The target is a protein with a TetR-type helix-turn-helix domain. Its site is a patch of helices and loops near the N-terminus, approached here by a 64-residue helical minibinder.

Target sequence: MMNKKEKIVYAAIEVFQEKGVEKTKISDIVKLAGIAQGTFYLYFPSKLSVMPAIAEVMVEKMILAVKEKVQNDSPFSSKVEQVIDAVFNFIAEYREIQALMYAGLASTEHIKEWEAVYEPLYIWLSDFLSEAKESGEIRDSVHAERTAKLFIALVESAAEQVYLYDHKDDEQVELQKAEVLDFLTHALHIKK

Starting binder: GKTMEELNAMTDDEIVEAVGENSKRELIMTAEQIEHDLRYEDFDPDERAFLERLARVLREAAAR

The two are predicted to dock like this:
Amino acid sequence: MMNKKEKIVYAAIEVFQEKGVEKTKISDIVKLAGIAQGTFYLYFPSKLSVMPAIAEVMVEKMILAVKEKVQNDSPFSSKVEQVIDAVFNFIAEYREIQALMYAGLASTEHIKEWEAVYEPLYIWLSDFLSEAKESGEIRDSVHAERTAKLFIALVESAAEQVYLYDHKDDEQVELQKAEVLDFLTHALHIKK
Amino acid sequence: GKTMEELNAMTDDEIVEAVGENSKRELIMTAEQIEHDLRYEDFDPDERAFLERLARVLREAAAR
Repeated sequence: MMNKKEKIVYAAIEVFQEKGVEKTKISDIVKLAGIAQGTFYLYFPSKLSVMPAIAEVMVEKMILAVKEKVQNDSPFSSKVEQVIDAVFNFIAEYREIQALMYAGLASTEHIKEWEAVYEPLYIWLSDFLSEAKESGEIRDSVHAERTAKLFIALVESAAEQVYLYDHKDDEQVELQKAEVLDFLTHALHIKK
Repeated sequence: GKTMEELNAMTDDEIVEAVGENSKRELIMTAEQIEHDLRYEDFDPDERAFLERLARVLREAAAR
């Protein structure tokens, strides 16, 4: 059962996805959450102050989506493709919120908060790469922690290009995924 | 969170405790947001009264 703060965060996600942040009023959020507007201000100074809590939820959802997509008994090359697919599908589904997170975290005040929010994803990817390295499925020279950050930055940026910036059709999206997979395959020396 | 009945029952000290560890700057930012919304949105009289009180309480807390 969600508490009032969580109800606000999930309601804000839904309203921002539907109307965009600029058109959203705090009253829209609290109406959907089923709480009085005064209660909102006890938790958050403004509608944009909800964004760190939203980002945490988005990263958690992305990790779950990746875990659900990746088949543990698949060859590693297939697992990488599944990670790419999961991240692309996630960004497509949550494109309005993803655009906000990207634009809203450009300020220097948020850089440390951003790094902390993404840490669970970096840990998961670092472990994912470390296992592949130990089993000989990628080159021995991979630095798992540094590569995990580059891996997700590449995949997210590629997805943003086709969903947020250019709004490409499905065929162009598949070509983009294939390009990312080819890049990672060569960079990591992924075995077939 | 709380219903209007629950909010109206809160003392000023309980309101300050509920906003917790907010900085003085954050309390002022919240008060300014409330005041903006009071100018540009319609509220039932009871809700308007609480929001006016809340903005005052937050500004007083920030001044301490």

At the outset, the target's Tyr41 is surrounded by the binder's Thr30, Gln33, Ile34 and Asp37 from helix 3, and Leu51 and Leu54 from helix 4. Each variant is made from the best design so far, called the parent, and compared with it. All structures and binding effects are computed estimates that have not been tested experimentally.

Does E41S compromise binding? Yes, predicted binding is compromised. The binder's Glu41 sits in a loop and hydrogen bonds to target Ser27, and with serine the complex has no reliable placement. The shorter, uncharged side chain probably cannot sustain that bond.

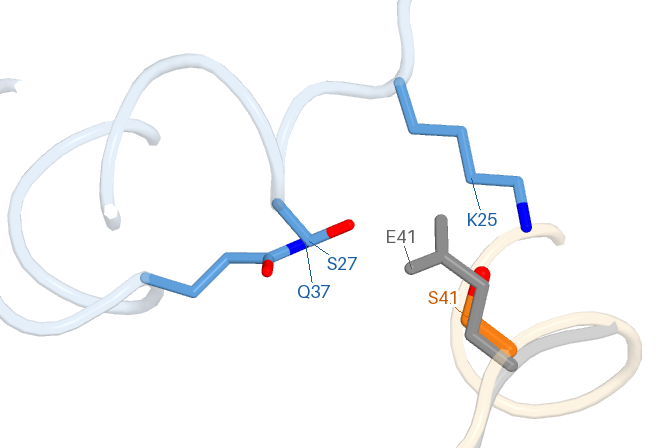
E41S overlaid on the parent's pose, with the old side chain gray, the new one orange, and target Lys25, Ser27 and Gln37 blue. In every panel, a dashed line is a polar contact in that particular model; the text follows the consensus of the predictions, so the two can differ.

Would I34Y+F50L be a step backward? Yes, modeled binding worsens. In the parent, Ile34 rests against target Tyr41 and Phe50, in helix 4, covers target Gly38. The variant's pose is uncertain, so crowding by tyrosine and poorer coverage by leucine are only possible causes.

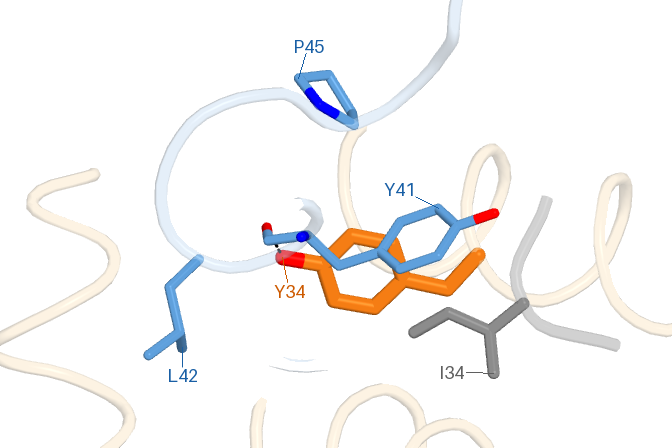
I34Y beside target Tyr41, Leu42 and Pro45.

What would you expect T30A to do to binding strength? It is predicted to strengthen it. The binder's Thr30 touches target Tyr41 and Pro45, whereas alanine touches only Pro45, and binder Glu26 now meets that proline too. A smaller side chain may let helix 3 settle closer to the proline ring. T30A is carried forward.

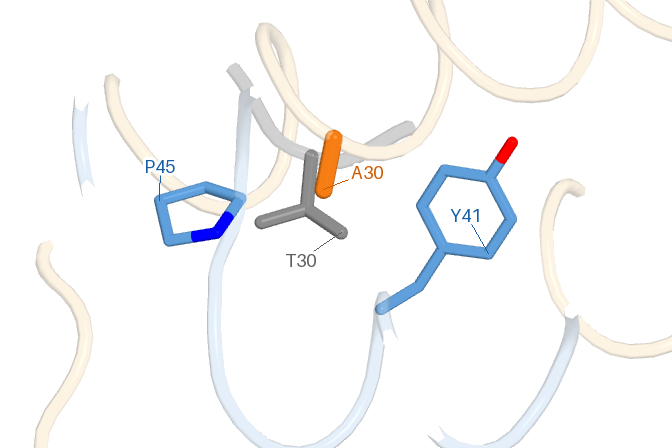
T30A with target Tyr41 and Pro45.

Does E41D+L51Q weaken or strengthen the association? It weakens it greatly in the prediction, leaving no dependable pose. Aspartate keeps the charge of binder Glu41 but may fall short of target Ser27. Glutamine puts a polar amide where binder Leu51 offers target Tyr41 a hydrophobic surface. Either swap could be responsible.

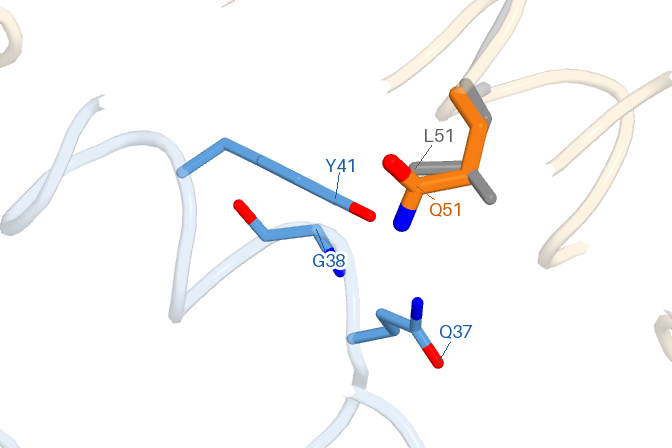
L51Q overlaid on the parent's pose, near target Gln37, Gly38 and Tyr41.

In which direction does L54Y shift affinity? Downward: predicted affinity drops sharply. The binder's Leu54 lies on the face of helix 4 that meets target Gly38 and Tyr41. The variant cannot be placed with confidence, perhaps because a bulky phenol ring does not fit there.

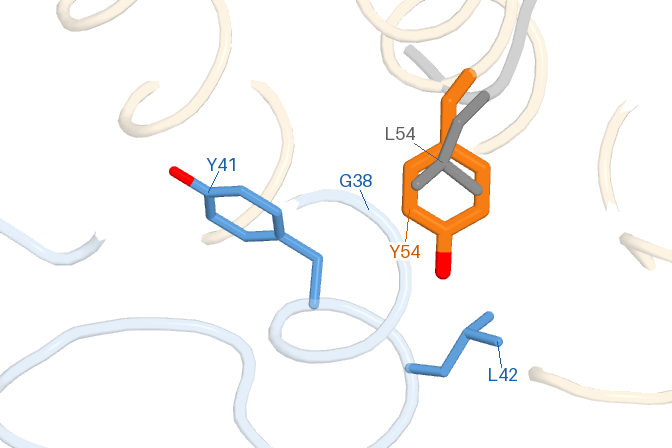
L54Y alongside target Gly38, Tyr41 and Leu42.

Will the target be bound less tightly after E6K+D37N? Yes, far less tightly, according to the model. The parent's Glu6, in helix 1, forms a salt bridge with target Lys4, and its Asp37 hydrogen bonds to target Gln37 and Tyr41. No trustworthy pose emerges. Lysine would be expected to repel target Lys4 and asparagine to accept hydrogen bonds less strongly, but their effects cannot be separated.

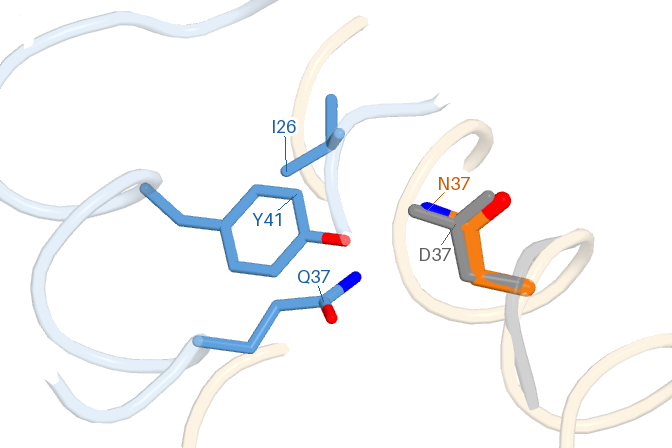
D37N overlaid on the parent's pose, with target Ile26, Gln37 and Tyr41.

Is binding compromised by E26D? Yes, predicted binding suffers badly. The binder's Glu26, in helix 3, lies against target Pro45, while aspartate makes no lasting contact. Since the charge is unchanged, glutamate's extra methylene seems to matter, although one lost contact may not explain so large a drop.

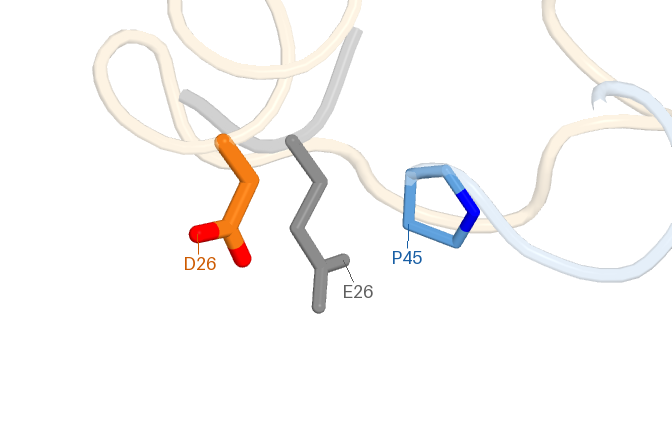
E26D and target Pro45.

Would E41Q set this binder back? Yes, computed binding worsens. Glutamine only grazes target Ser27 and Gln37, losing the hydrogen bond to Ser27, and a new contact between binder Asn22 and target Pro45 does not compensate. Glutamine matches glutamate in length, which suggests that the carboxylate itself matters.

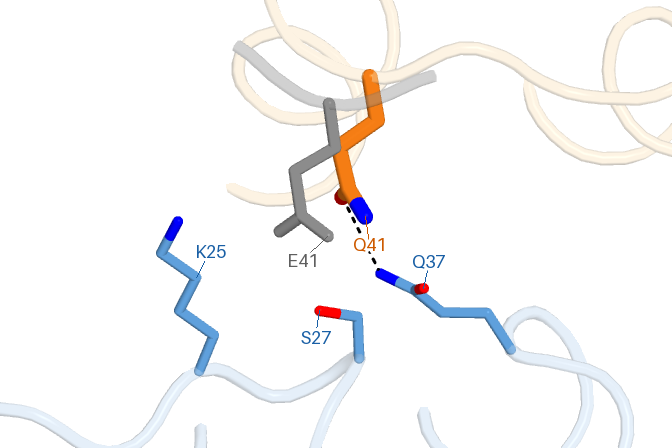
E41Q near target Lys25, Ser27 and Gln37.

What, if anything, should T3E+M29E do to binding? It is expected to strengthen it. In helix 1, the binder's Thr3 simply touches target Ala36. Glu3 lies against target Ile35 and Ala36, and hydrogen bonds to the Ala36 backbone and to Thr39. Binder position 29, in helix 3, only brushes target Pro45 and Ser46 before and after.

Elsewhere, binder Asn22 gains contact with target Pro45, while binder Leu7, Gln33 and Leu51 lose their packing against target Gly38, Ile26 and Tyr41, respectively. The longer reach and new bonds of Glu3 are a plausible cause, though neither swap is tested alone. Both are carried forward.

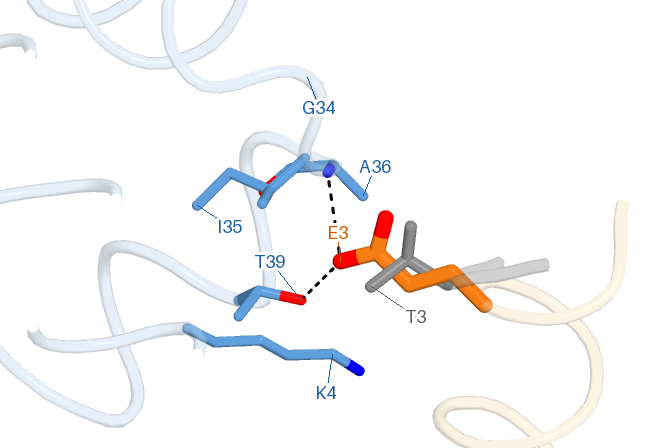
T3E among target Lys4, Gly34, Ile35, Ala36 and Thr39.

Is the association weaker or stronger with E29D+L51Y? It is predicted to be much weaker. In the parent, Glu29 skims target Pro45 and Ser46, and Leu51 skims target Gln37, Gly38 and Tyr41. These light contacts explain little, and the variant has no settled pose. Tyrosine may be too large, or aspartate may destabilize helix 3.

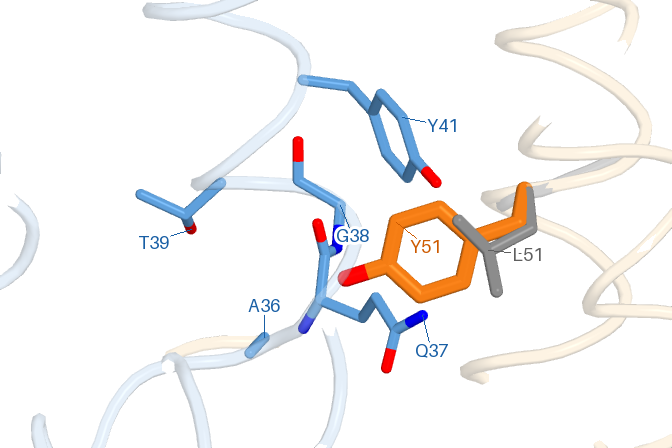
L51Y overlaid on the parent's pose, with target Ala36, Gln37, Gly38, Thr39 and Tyr41.

Which way does D37G+L51F move affinity? Steeply downward in the model, with no reliable arrangement of the complex. Glycine removes the carboxylate through which binder Asp37 bonds to target Gln37 and Tyr41, and it may loosen helix 3. Phenylalanine again brings a ring to binder position 51, where room may be limited.

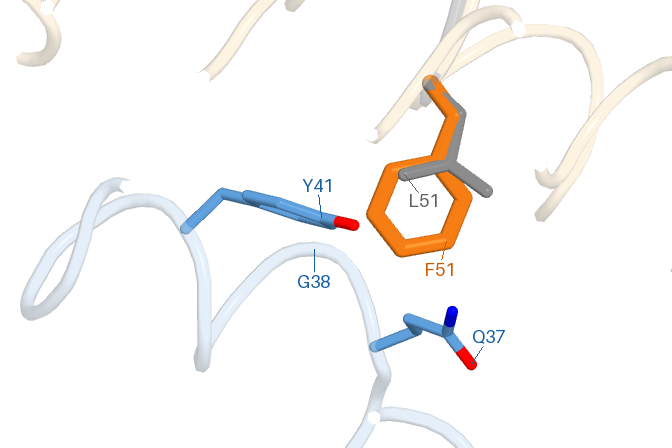
L51F overlaid on the parent's pose, beside target Gln37, Gly38 and Tyr41.

Will Q33N+H36D leave the target less tightly bound? No, it is predicted to be bound more tightly. The binder's Asn33 keeps glutamine's contact with target Tyr41 and adds a hydrogen bond to the backbone of target Pro45, although binder Asn22 loses its packing there. Binder position 36, also in helix 3, has no persistent target contact as either residue. The shorter amide may be better positioned, but an indirect contribution from Asp36 remains possible. Both swaps join the parent.

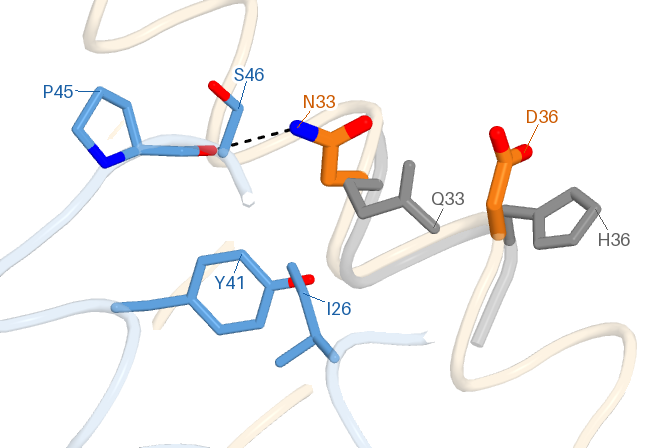
Q33N+H36D with target Ile26, Tyr41, Pro45 and Ser46.

Does E6R+N33S compromise binding? Yes, modeled binding is severely compromised. The binder's Arg6 loses the salt bridge to target Lys4, and its Ser33 gives up target Tyr41 and Pro45 for a hydrogen bond to Gln37. Binder Met10 also loses contact with target Leu42, as do binder Glu47 and Leu51 with target Gln37. Such scattered losses suggest that the whole binder shifts.

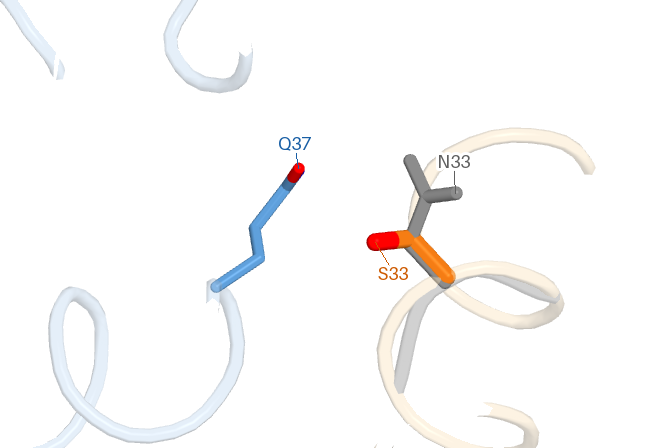
N33S near target Gln37, with the parent overlaid on the variant's pose.

Would N22Y+I34V be a step backward? No, predicted binding more or less stands still. The binder's loop residue Asn22 hardly reaches target Pro45. Tyr22 hydrogen bonds to the backbone of target Tyr41, Tyr43 and Phe44, and rests against Tyr43, Phe44 and Pro45. Binder Val34 retains the contact with target Tyr41, while binder Glu29 gains target Ser46 and binder Leu54 gains target Tyr41. The added contacts do not explain the unchanged outcome, and the parent stays.

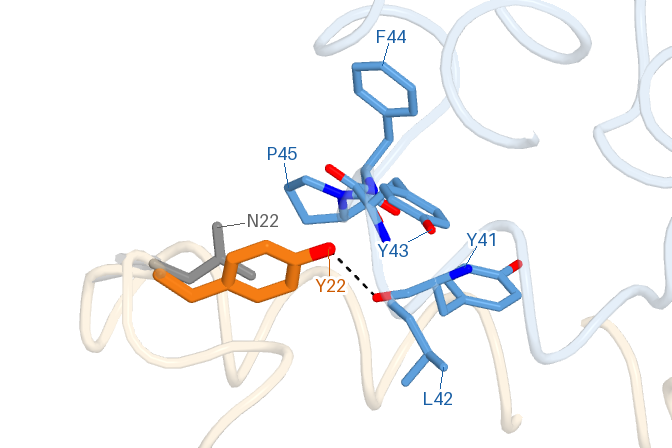
N22Y beside target Tyr41, Leu42, Tyr43, Phe44 and Pro45.

What effect on binding would you expect from S23M+E29V? The prediction is a large weakening. The binder's Ser23, in a loop, has no stable target contact, whereas methionine lies against target Phe44 and Pro45. Binder Val29 still grazes target Pro45 but no longer Ser46. The contacts do not account for the loss. Valine's poor fit to helices or an altered loop shape might.

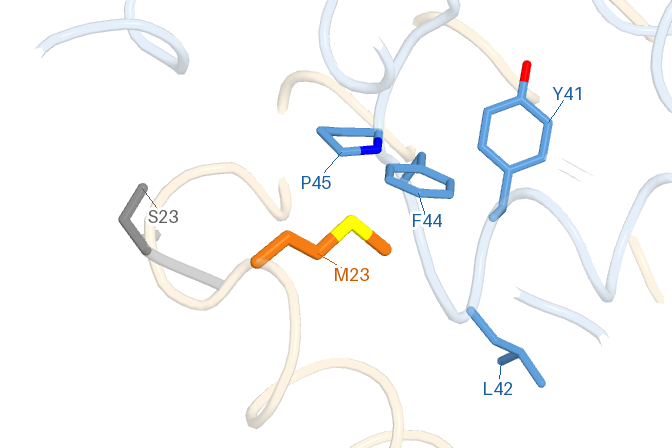
S23M with target Tyr41, Leu42, Phe44 and Pro45, the parent overlaid on the variant's pose.

The best design carries T3E+M29E+T30A+Q33N+H36D. It is predicted to bind far better than the starting binder, and its interface is modeled with confidence.

Final binder: GKEMEELNAMTDDEIVEAVGENSKRELIEAAENIEDDLRYEDFDPDERAFLERLARVLREAAAR

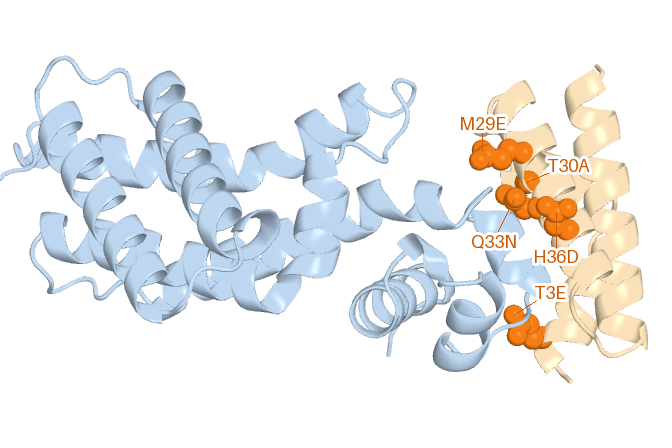
The final complex, with the target pale blue, the binder pale orange, and side chains that differ from the start as orange spheres.

For this target, the predictions favor a binder whose helix 3 fits closely around target Tyr41 and Pro45. On the binder, that means a long Glu26, a small Ala30, a short amide at Asn33, an aliphatic residue at 34 and a hydrogen-bonding Asp37. Next to these, the binder's hydrophobic Phe50, Leu51 and Leu54 cover target Gln37 and Gly38, while its Met10 and Val19 meet target Leu42.

Around that center, the predictions favor binder glutamates: Glu3 for target Ala36 and Thr39, Glu6 for target Lys4, and Glu41 for target Ser27. They disfavor shortening binder Glu26, neutralizing Glu41, or putting tyrosine at 54. Positive charge at binder position 6, loss of Asp37, and aromatic or polar residues at 51 also look worth avoiding, although those swaps appear only in pairs.